Q: How can a nanobody grip a site whose strands mix greasy side chains with charged and polar ones, when every buried polar group must give up its water? The target is a STAS domain-containing protein from Nonomuraea.

Target sequence: MNVQERLLYQDQQLTVLMATGPAAPGVPAVTLIGEIDASNSPALATTLAGCRSQGTYIVVDTGSLSFIDVSGLRVLVMPTLPPSQRWIRLHNVTPYQRRLLRMMGWFYQPRVRHVPLQG

Starting nanobody: EVQLVESGGGVVQPGGSLRLSCAASGFTLPWYIMYWYRQAAGIERELIATIKNRGKTEYVDSVKGRFTISRDNSENTMYLQMNSLRAEDTGLYYCARKITNSQGTYYWGQGTLVTVSS

Here is the predicted structure of the unmutated complex.
């Protein structure tokens, strides 16, 4: 019932955890806790890229972030890539985060649809 | 399985001190942002202190300089040191952690009562 967690990355202001258990077979589920800015957004990008094992996307929960700036949002949204090449889906996006995304013109997100997850 | 248990409350005179504890089980406390709230009779719960990853702390103005939040990672426990207590600090004190993968909900302890009486 409750998921187990594995620490993927931690610095002075950010913790990145991977859920272990039944969230979705073949789809990594990651939780971000704390703050993201230019000091740690490159490390976040590397950490999330390392989470891609075999699926076409990963799920990232942003609801426990207390702060995120444009450098962090760029990592999560991938605005310079075509939508079909983006591989992060956001869960629990807060109203404040949604407002920031709309203000930056980054309100487009990958669709939540049936995509084959592969094996 | 996430459990939070507060302790250390009691009756104290104005100007006195208390240290509250929040023992956590079912998760690794330093991986999460942790909160202290308090609730006086007839009032909604009030956030008073936050401890973030690796010890960054924030306080509301009414307790700043008097209360100190800390934690002991080896005991998976968070603390609230309360100095210079005032009658308005009377209330039920809770520690809290946000529930991941949900919006705006928390794990709560049962609270510990602090009474500051003259």
């Amino acid at each position: 019932m409750n998921v187990q967690e594995r620490l993927l990355y931690q610095d002075q202001q950010l913790t990145v955890l991977m859920a272990t258990g039944p969230a979705a077979p073949g789809v990594p589920a990651v939780t971000l806790i704390g703050e993201i800015d230019a000091s740690n957004s490159p490390a976040l990008a590397t950490t999330l890229a390392g989470c891609r094992s075999q699926g076409t996307y990963i799920v990232v929960d942003t609801g426990s972030l207390s702060f995120i700036d444009v450098s962090g949002l760029r990592v999560l949204v991938m605005p310079t890539l075509p939508p079909s090449q983006r591989w992060i889906r956001l869960h629990n996006v807060t109203p404040y985060q949604r407002r920031l995304l709309r203000m930056m013109g980054w309100f487009y997100q990958p669709r939540v649809r049936h995509v084959p997850l592969q094996g | 399985e996430v459990q939070l248990v507060e302790s250390g409350g009691g009756v104290v005179q104005p100007g006195g001190s208390l240290r509250l504890s929040c023992a956590a089980s079912g998760f690794t406390l330093p991986w999460y942002i942790m909160y202290w709230y308090r609730q006086a009779a007839g009032i909604e719960r009030e956030l008073i202190a936050t401890i973030k990853n690796r010890g960054k702390t924030e306080y509301v103005d009414s307790v700043k300089g008097r209360f100190t939040i800390s934690r002991d990672n080896s005991e998976n426990t968070m603390y609230l040191q309360m100095n210079s207590l005032r009658a308005e600090d009377t209330g039920l004190y809770y520690c809290a952690r946000k529930i991941t993968n949900s919006q705006g909900t928390y794990y709560w302890g049962q609270g510990t009562l602090v009474t500051v009486s003259s």

A: Variants can be compared with the parent sequence, meaning the best design so far. All structures and outcomes here are computed predictions, not measurements. Numbering runs sequentially along each chain, without an antibody scheme, and swaps are always in the binder.

Q: What about Tyr32Phe in CDR1 with Ser102Tyr in CDR3?

A: The starting design has no reliable placement on the target, so neither old residue has assignable contacts. The pair is predicted to impair binding. The variant cannot be placed either, leaving the cause unexplained.

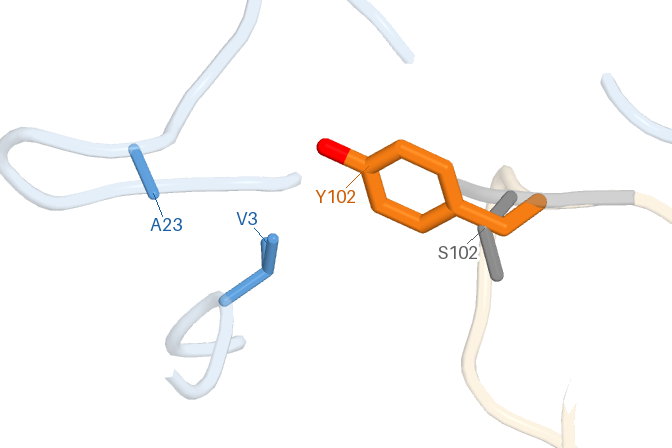
Ser102Tyr near target Val3 and Ala23, with the old binder laid onto the new pose; close-ups show old side chains gray, new ones orange and target residues blue. Dashes in these pictures mark polar contacts in a single prediction; the text goes by what most predictions agree on, which may be fewer bonds.

Q: And Ile33Ser in CDR1 with Arg54Leu in CDR2?

A: Again the old contacts are unknown. These swaps are predicted to be deleterious, and no dependable pose emerges to show why.

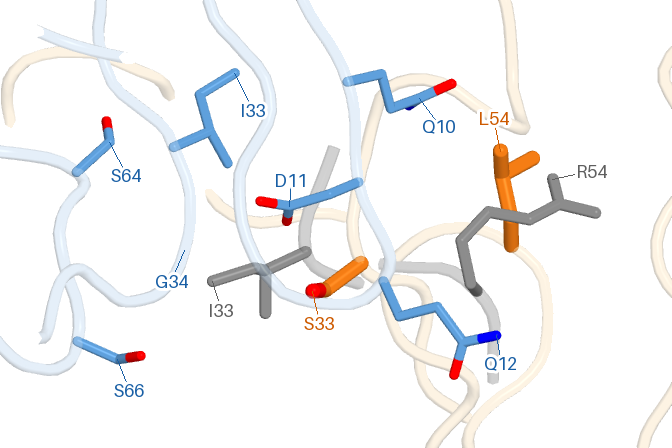
Arg54Leu and Ile33Ser, with target Gln10, Asp11, Gln12 and Ile33.

Q: What does Asn101Phe do in CDR3?

A: Asn101 has no trustworthy contacts to compare. Its replacement is predicted to improve binding greatly, and this variant becomes the parent sequence. The binder now has a defined pose, with Phe101 against target Ala29, Val30, Val59, Val60, Asp61 and His91, and its backbone hydrogen-bonded to Asp61. Burying a ring in this largely nonpolar patch of strands probably anchors the loop.

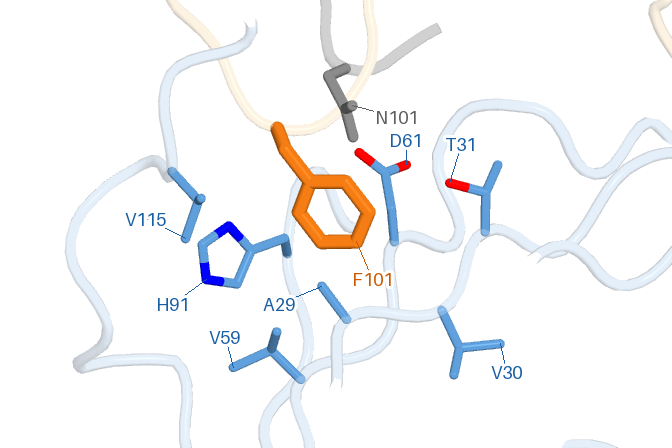
Asn101Phe among target Ala29, Val30, Val59, Asp61 and His91.

Q: How do Gly26His, Ile33Leu and Asn53His fare together?

A: Gly26 has no steady partner, and binder Ile33 rests on target Ile33. Asn53 also lies against that target residue, hydrogen-bonding to its backbone and to target Thr15. The combination is predicted to be strongly deleterious. His26 and Leu33 only graze the target, and His53 keeps the Thr15 bond but loses the backbone one. Binder Lys52 loses a salt bridge and Arg54 a hydrogen bond, suggesting a disturbed CDR2.

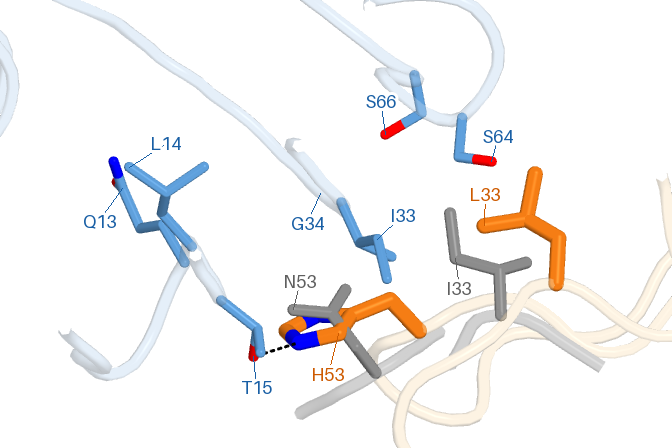
Asn53His and Ile33Leu, with target Gln13, Leu14, Thr15 and Ile33.

Q: What about Arg54Phe with Phe101Pro?

A: Arg54 lies along target Gln10, Gln12 and Gln13, hydrogen-bonding to Gln10 and the Asp11 backbone, while Phe101 fills the nonpolar patch. These swaps are predicted to impair binding severely, and the pose becomes uncertain. Proline lacks both an aromatic ring and a backbone NH, a plausible cause, though losing arginine may contribute.

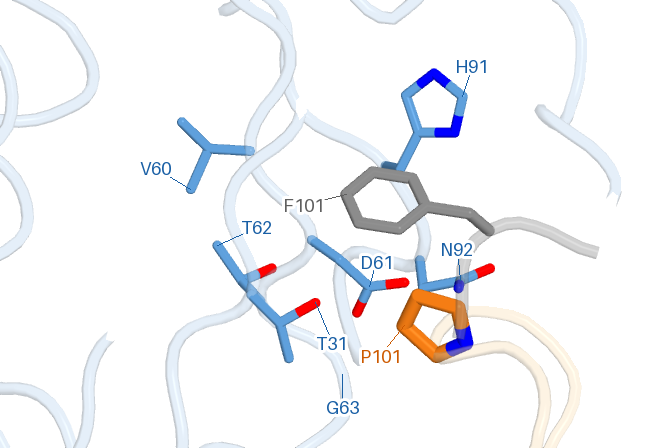
Phe101Pro laid onto the earlier pose, near target Thr31, Val60, Asp61 and His91.

Q: Suppose the swaps are Thr28Arg, Lys52Tyr and Tyr107Met?

A: The Thr28 backbone hydrogen-bonds to target Glu5, Lys52 forms a salt bridge with target Glu35, and Tyr107 makes no lasting contact. The set is predicted to be neutral, so the parent sequence stays. Arg28 brushes target Val3, Tyr52 leans on target Ser66, and Met107 remains free. Contacts from binder Tyr32 to target Glu5 and binder Arg54 to target Gln10 disappear. Either new packing offsets the losses, or those interactions are worth little.

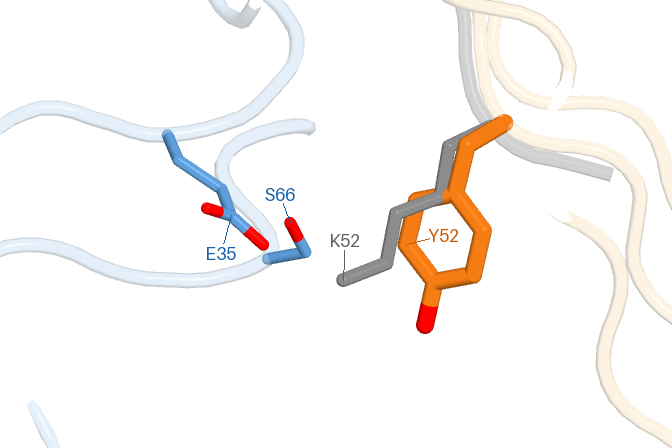
Lys52Tyr beside target Glu35 and Ser66.

Q: And Phe27Tyr, Arg54Gln and Phe101Leu?

A: Phe27 just reaches target Glu5, Arg54 bonds to target Gln10 and Asp11, and Phe101 occupies its patch. This variant is predicted to be highly deleterious, with no reliable pose. Leucine may be greasy enough yet the wrong shape, but its effect cannot be separated from the others.

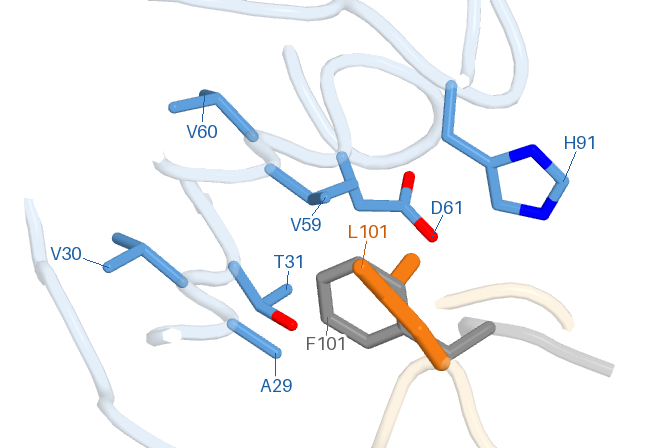
Phe101Leu with target Ala29, Val30, Val59, Val60 and His91.

Q: What happens with Gly26Asp and Tyr107Ala?

A: Neither old residue touches the target consistently. The pair is predicted to improve binding, and both swaps enter the parent sequence. Asp26 skims target Asn2, Ala107 has no steady contact, and the binder's Gln103 backbone gains a hydrogen bond to target Asn92. CDR3 may sit a little differently, but the contacts do not show which swap helps.

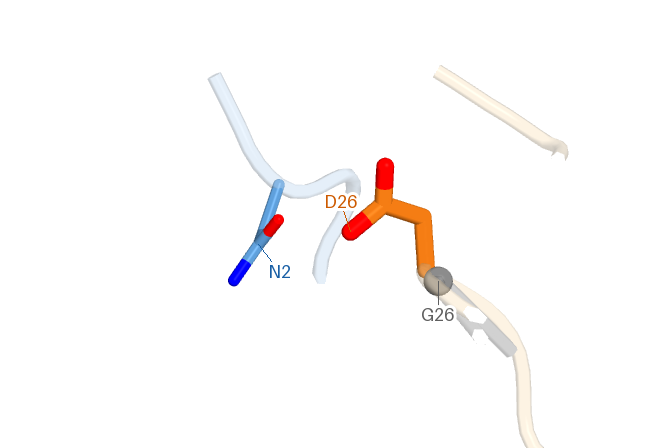
Gly26Asp near target Asn2.

Q: How about Trp31Val, Ser102Asn and Gly104His?

A: Trp31, in CDR1, covers target Glu5, Leu7, Thr15 and Leu17, while Ser102 and Gly104 lightly touch target Asn92. Together the swaps are predicted to impair binding greatly. No credible pose remains. Valine probably cannot span the strand surface that tryptophan covers, although replacing a flexible glycine could also strain CDR3.

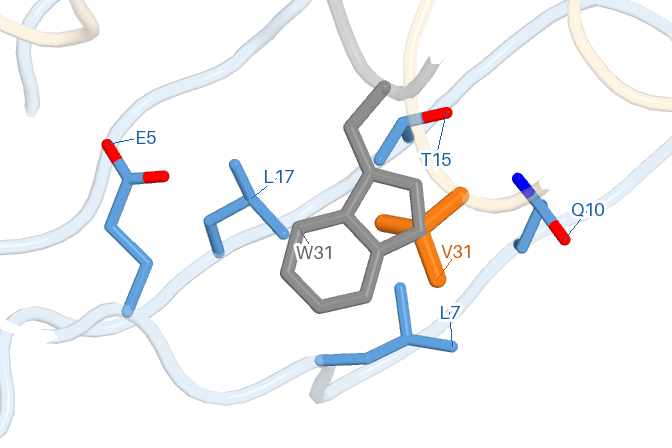
Trp31Val with target Glu5, Leu7, Thr15 and Leu17.

Q: What of Arg54Tyr, Thr100Pro and Ala107Tyr?

A: Arg54 still lies along target Gln10 through Gln13, Thr100 contacts target Thr31 and Asp61, and Ala107 has no stable partner. The trio is predicted to be beneficial and is carried forward, restoring Tyr107, which still makes no steady contact. Tyr54 lies against target Gln13, Gly34 and Glu35 and hydrogen-bonds to Glu35, while Pro100 keeps the Thr31 contact. Binder Lys52 trades its salt bridge for packing against target Ser66, and Trp31 leaves target Glu5. The tyrosine's fit or a stiffer CDR3 could each account for the gain.

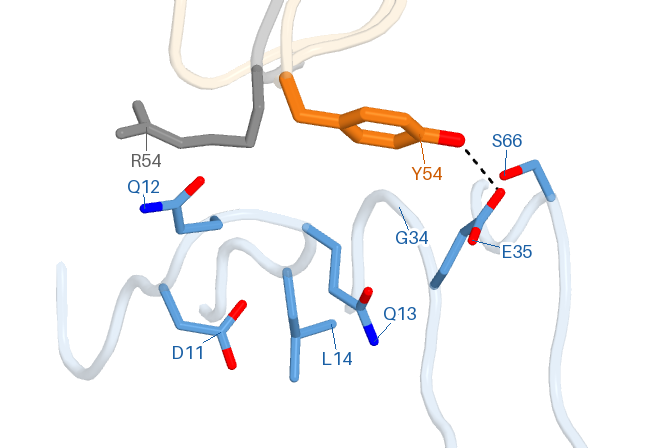
Arg54Tyr with target Gln12, Gln13, Gly34 and Glu35.

Q: What does Tyr54Leu do alone?

A: Tyr54 covers target Gln13, Gly34 and Glu35, bonding to the glutamate. Leucine here is predicted to impair binding sharply. It touches only target Gln12 and Gln13, suggesting that the ring's reach and its hydroxyl suit these polar loops better than a short hydrocarbon does.

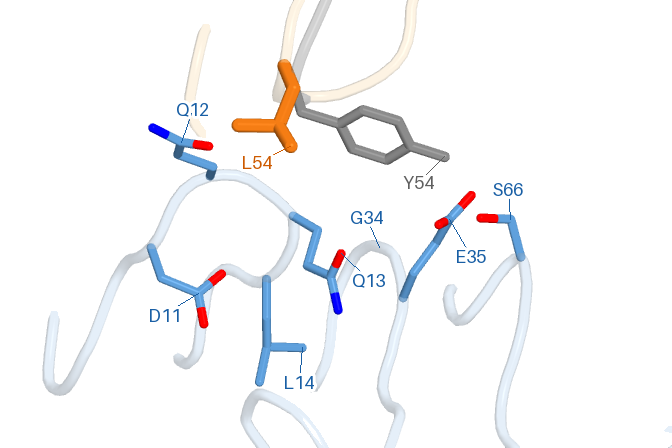
Tyr54Leu with target Gln12, Gln13, Gly34 and Glu35.

Q: And Lys52Arg, Lys98Thr and Phe101Tyr together?

A: Lys52 rests on target Ser66, Lys98 hydrogen-bonds to the target Gly63 backbone, and Phe101 sits in the nonpolar patch. The combination is predicted to be very deleterious and cannot be placed with confidence. Threonine may be too short to reach Gly63, and a hydroxyl may disturb the patch, but no swap can be singled out.

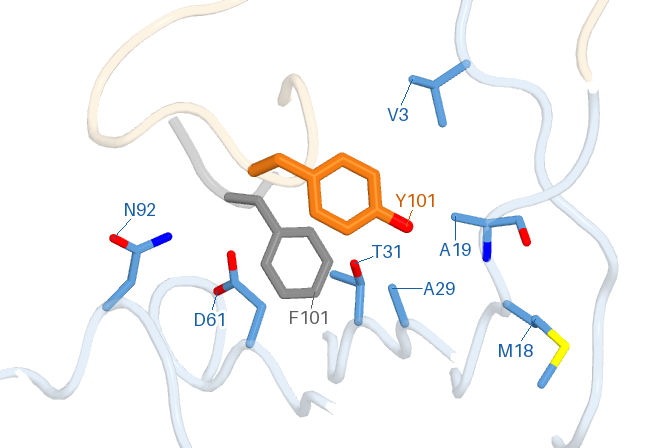
Phe101Tyr with target Ala19, Ala29, Thr31 and Asp61.

Q: What about Asn53Leu by itself?

A: Asn53 hydrogen-bonds to both target Thr15 and the target Ile33 backbone. The swap is predicted to impair binding heavily. Leu53 meets target Gln13 and Leu14 and makes neither bond, while neighbouring Tyr54 loses its bond to target Glu35. A new bond from the Trp31 backbone to target Thr15 does not compensate. Leucine is close to asparagine in size, so the amide chemistry is probably what matters.

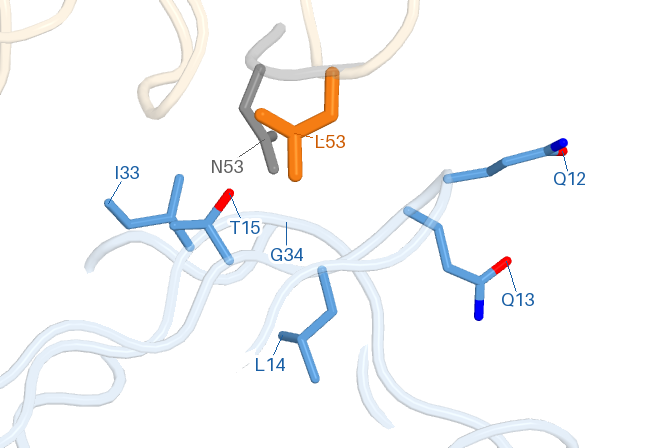
Asn53Leu with target Gln13, Leu14, Thr15 and Ile33.

Q: How does Trp31Phe with Asn53Val compare?

A: Trp31 covers target Leu7, Thr15 and Leu17, and Asn53 bridges target Thr15 and Ile33. This pair is predicted to be strongly deleterious. Phe31 keeps the same partners, whereas Val53 touches target Gln13 and Ile33 without hydrogen bonds, and Tyr54 leaves target Glu35. That points toward position 53, without clearing the smaller ring at 31.

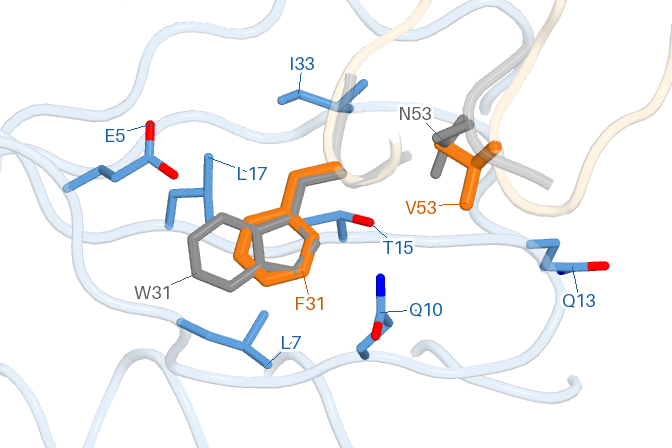
Trp31Phe and Asn53Val, with target Leu7, Gln13, Thr15, Leu17 and Ile33.

Q: What if Phe101Tyr comes alone?

A: Phe101 contacts target Ala29, Val30, Val59, Val60, Asp61 and His91. Adding the hydroxyl is predicted to impair binding. Tyr101 keeps the backbone bond to Asp61 and gains hydrogen bonds along target Ala29 to Thr31, but it exchanges Val59, Val60 and His91 for target Val3 and Ala19. Binder Pro100 also loses target Thr31. Satisfying the hydroxyl seems to draw the ring out of its seat, so extra hydrogen bonds need not pay.

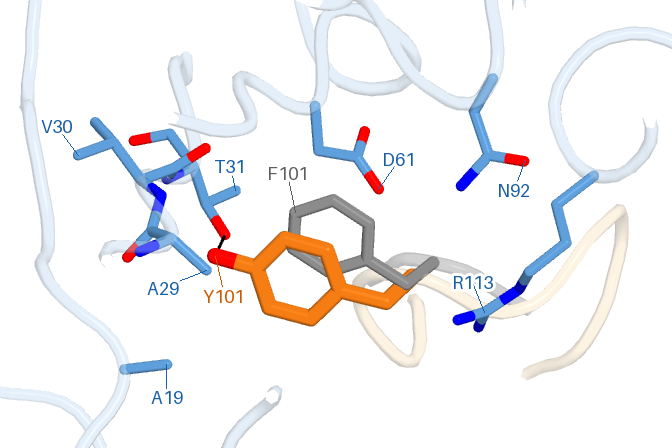
Phe101Tyr with target Ala19, Ala29, Val30, Thr31 and Asp61.

Q: And Asn53Thr with Phe101Ser?

A: Asn53 links target Thr15 and Ile33, and Phe101 fills the patch around target Val59. The variant is predicted to impair binding greatly. The pose shifts: Thr53 bonds to the target backbone from Asp11 to Gln13, and Ser101 merely grazes target Gly63, Asn92 and Thr94. Binder Lys52 regains its salt bridge, but binder Ile33 and Lys98 lose their usual contacts. These small polar residues apparently cannot hold the original arrangement.

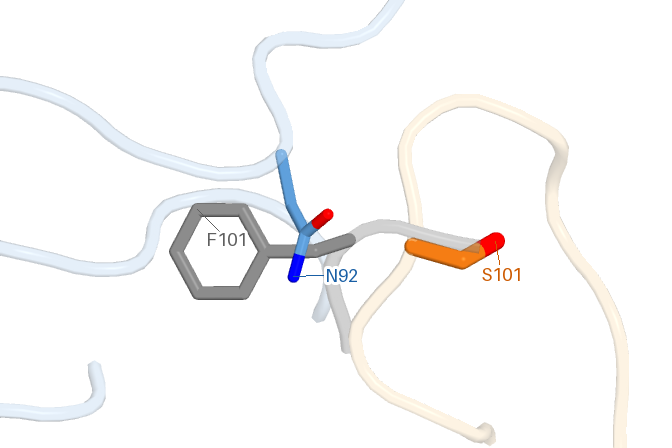
Phe101Ser near target Asn92, with the old binder laid onto the new pose.

Q: What does Tyr32Phe do on its own?

A: Tyr32 lies against target Glu5, Leu17 and Ile33 and hydrogen-bonds to Glu5. Removing its hydroxyl is predicted to leave binding about unchanged, and the parent sequence keeps tyrosine. Phe32 retains the packing without the bond, so the ring probably does most of the work.

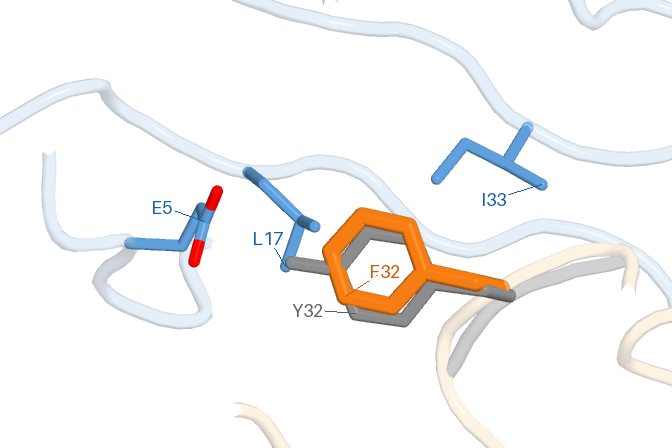
Tyr32Phe with target Glu5, Leu17 and Ile33.

Q: How about Asn53Gln with Phe101Val?

A: Asn53 bonds to target Thr15 and Ile33, while Phe101 reaches across to target Val59 and His91. The swaps are predicted to be severely deleterious, leaving no dependable pose. Glutamine may carry its amide too far and valine may underfill the patch, though neither effect is isolated.

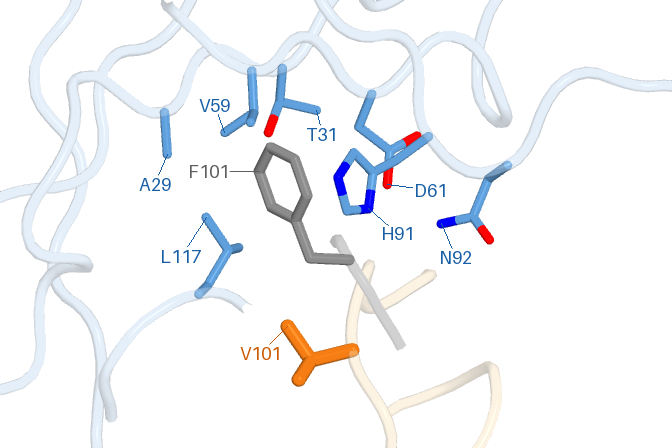
Phe101Val laid onto the earlier pose, near target Ala29, Val59, Asp61 and His91.

Q: And Trp31Tyr, Tyr54Thr and Phe101Asn?

A: The old rings cover, respectively, the target surfaces around Leu7, Glu35 and Val59. Replacing them is predicted to impair binding drastically, and the variant has no settled placement. Asn101 also occurs in the unplaced starting design, so losing the phenylalanine is a likely contributor.

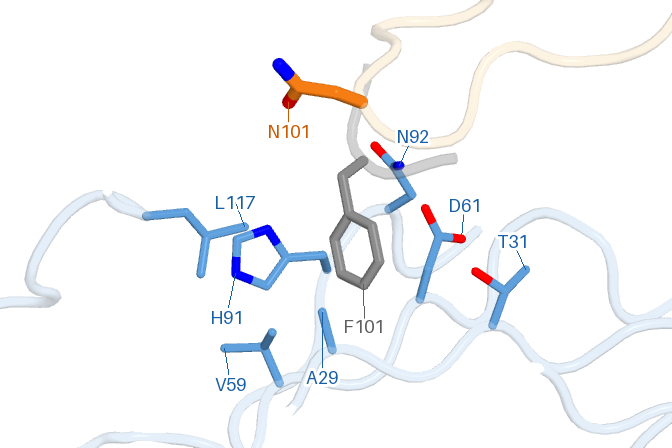
Phe101Asn laid onto the earlier pose, near target Ala29, Val59, Asp61 and His91.

Q: Which design is best overall?

A: The one carrying Gly26Asp, Arg54Tyr, Thr100Pro and Asn101Phe. It is predicted to bind far better than the start, with a confidently modelled interface.

Final sequence: EVQLVESGGGVVQPGGSLRLSCAASDFTLPWYIMYWYRQAAGIERELIATIKNYGKTEYVDSVKGRFTISRDNSENTMYLQMNSLRAEDTGLYYCARKIPFSQGTYYWGQGTLVTVSS

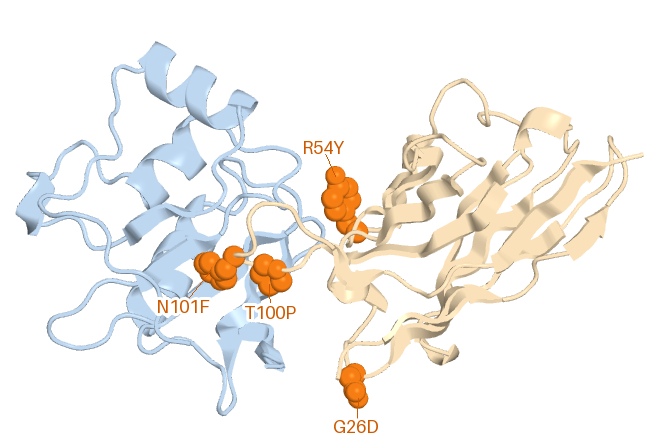
The whole final complex, with the target pale blue, the binder pale orange and side chains that differ from the start as orange spheres.

Q: What does this target want from a binder?

A: The predictions favor phenylalanine at binder position 101, seated among target Ala29, Val30, Val59 and Val60. In CDR2 they favor asparagine at 53, bonding to target Thr15 and the Ile33 backbone, and tyrosine at 54, reaching target Glu35. Single swaps support each of these.

They also appear to favor aromatic cover around target Leu7 and Leu17, with tryptophan at 31, though that position changes only alongside others, and either tyrosine or phenylalanine at 32. Binder Ile33, Lys52, Lys98 and Pro100 add contacts whose separate worth is unresolved, and the Lys52 salt bridge looks dispensable. The predictions argue against a hydroxyl or a smaller side chain at 101, against replacing the short amide at 53, and against leucine at 54.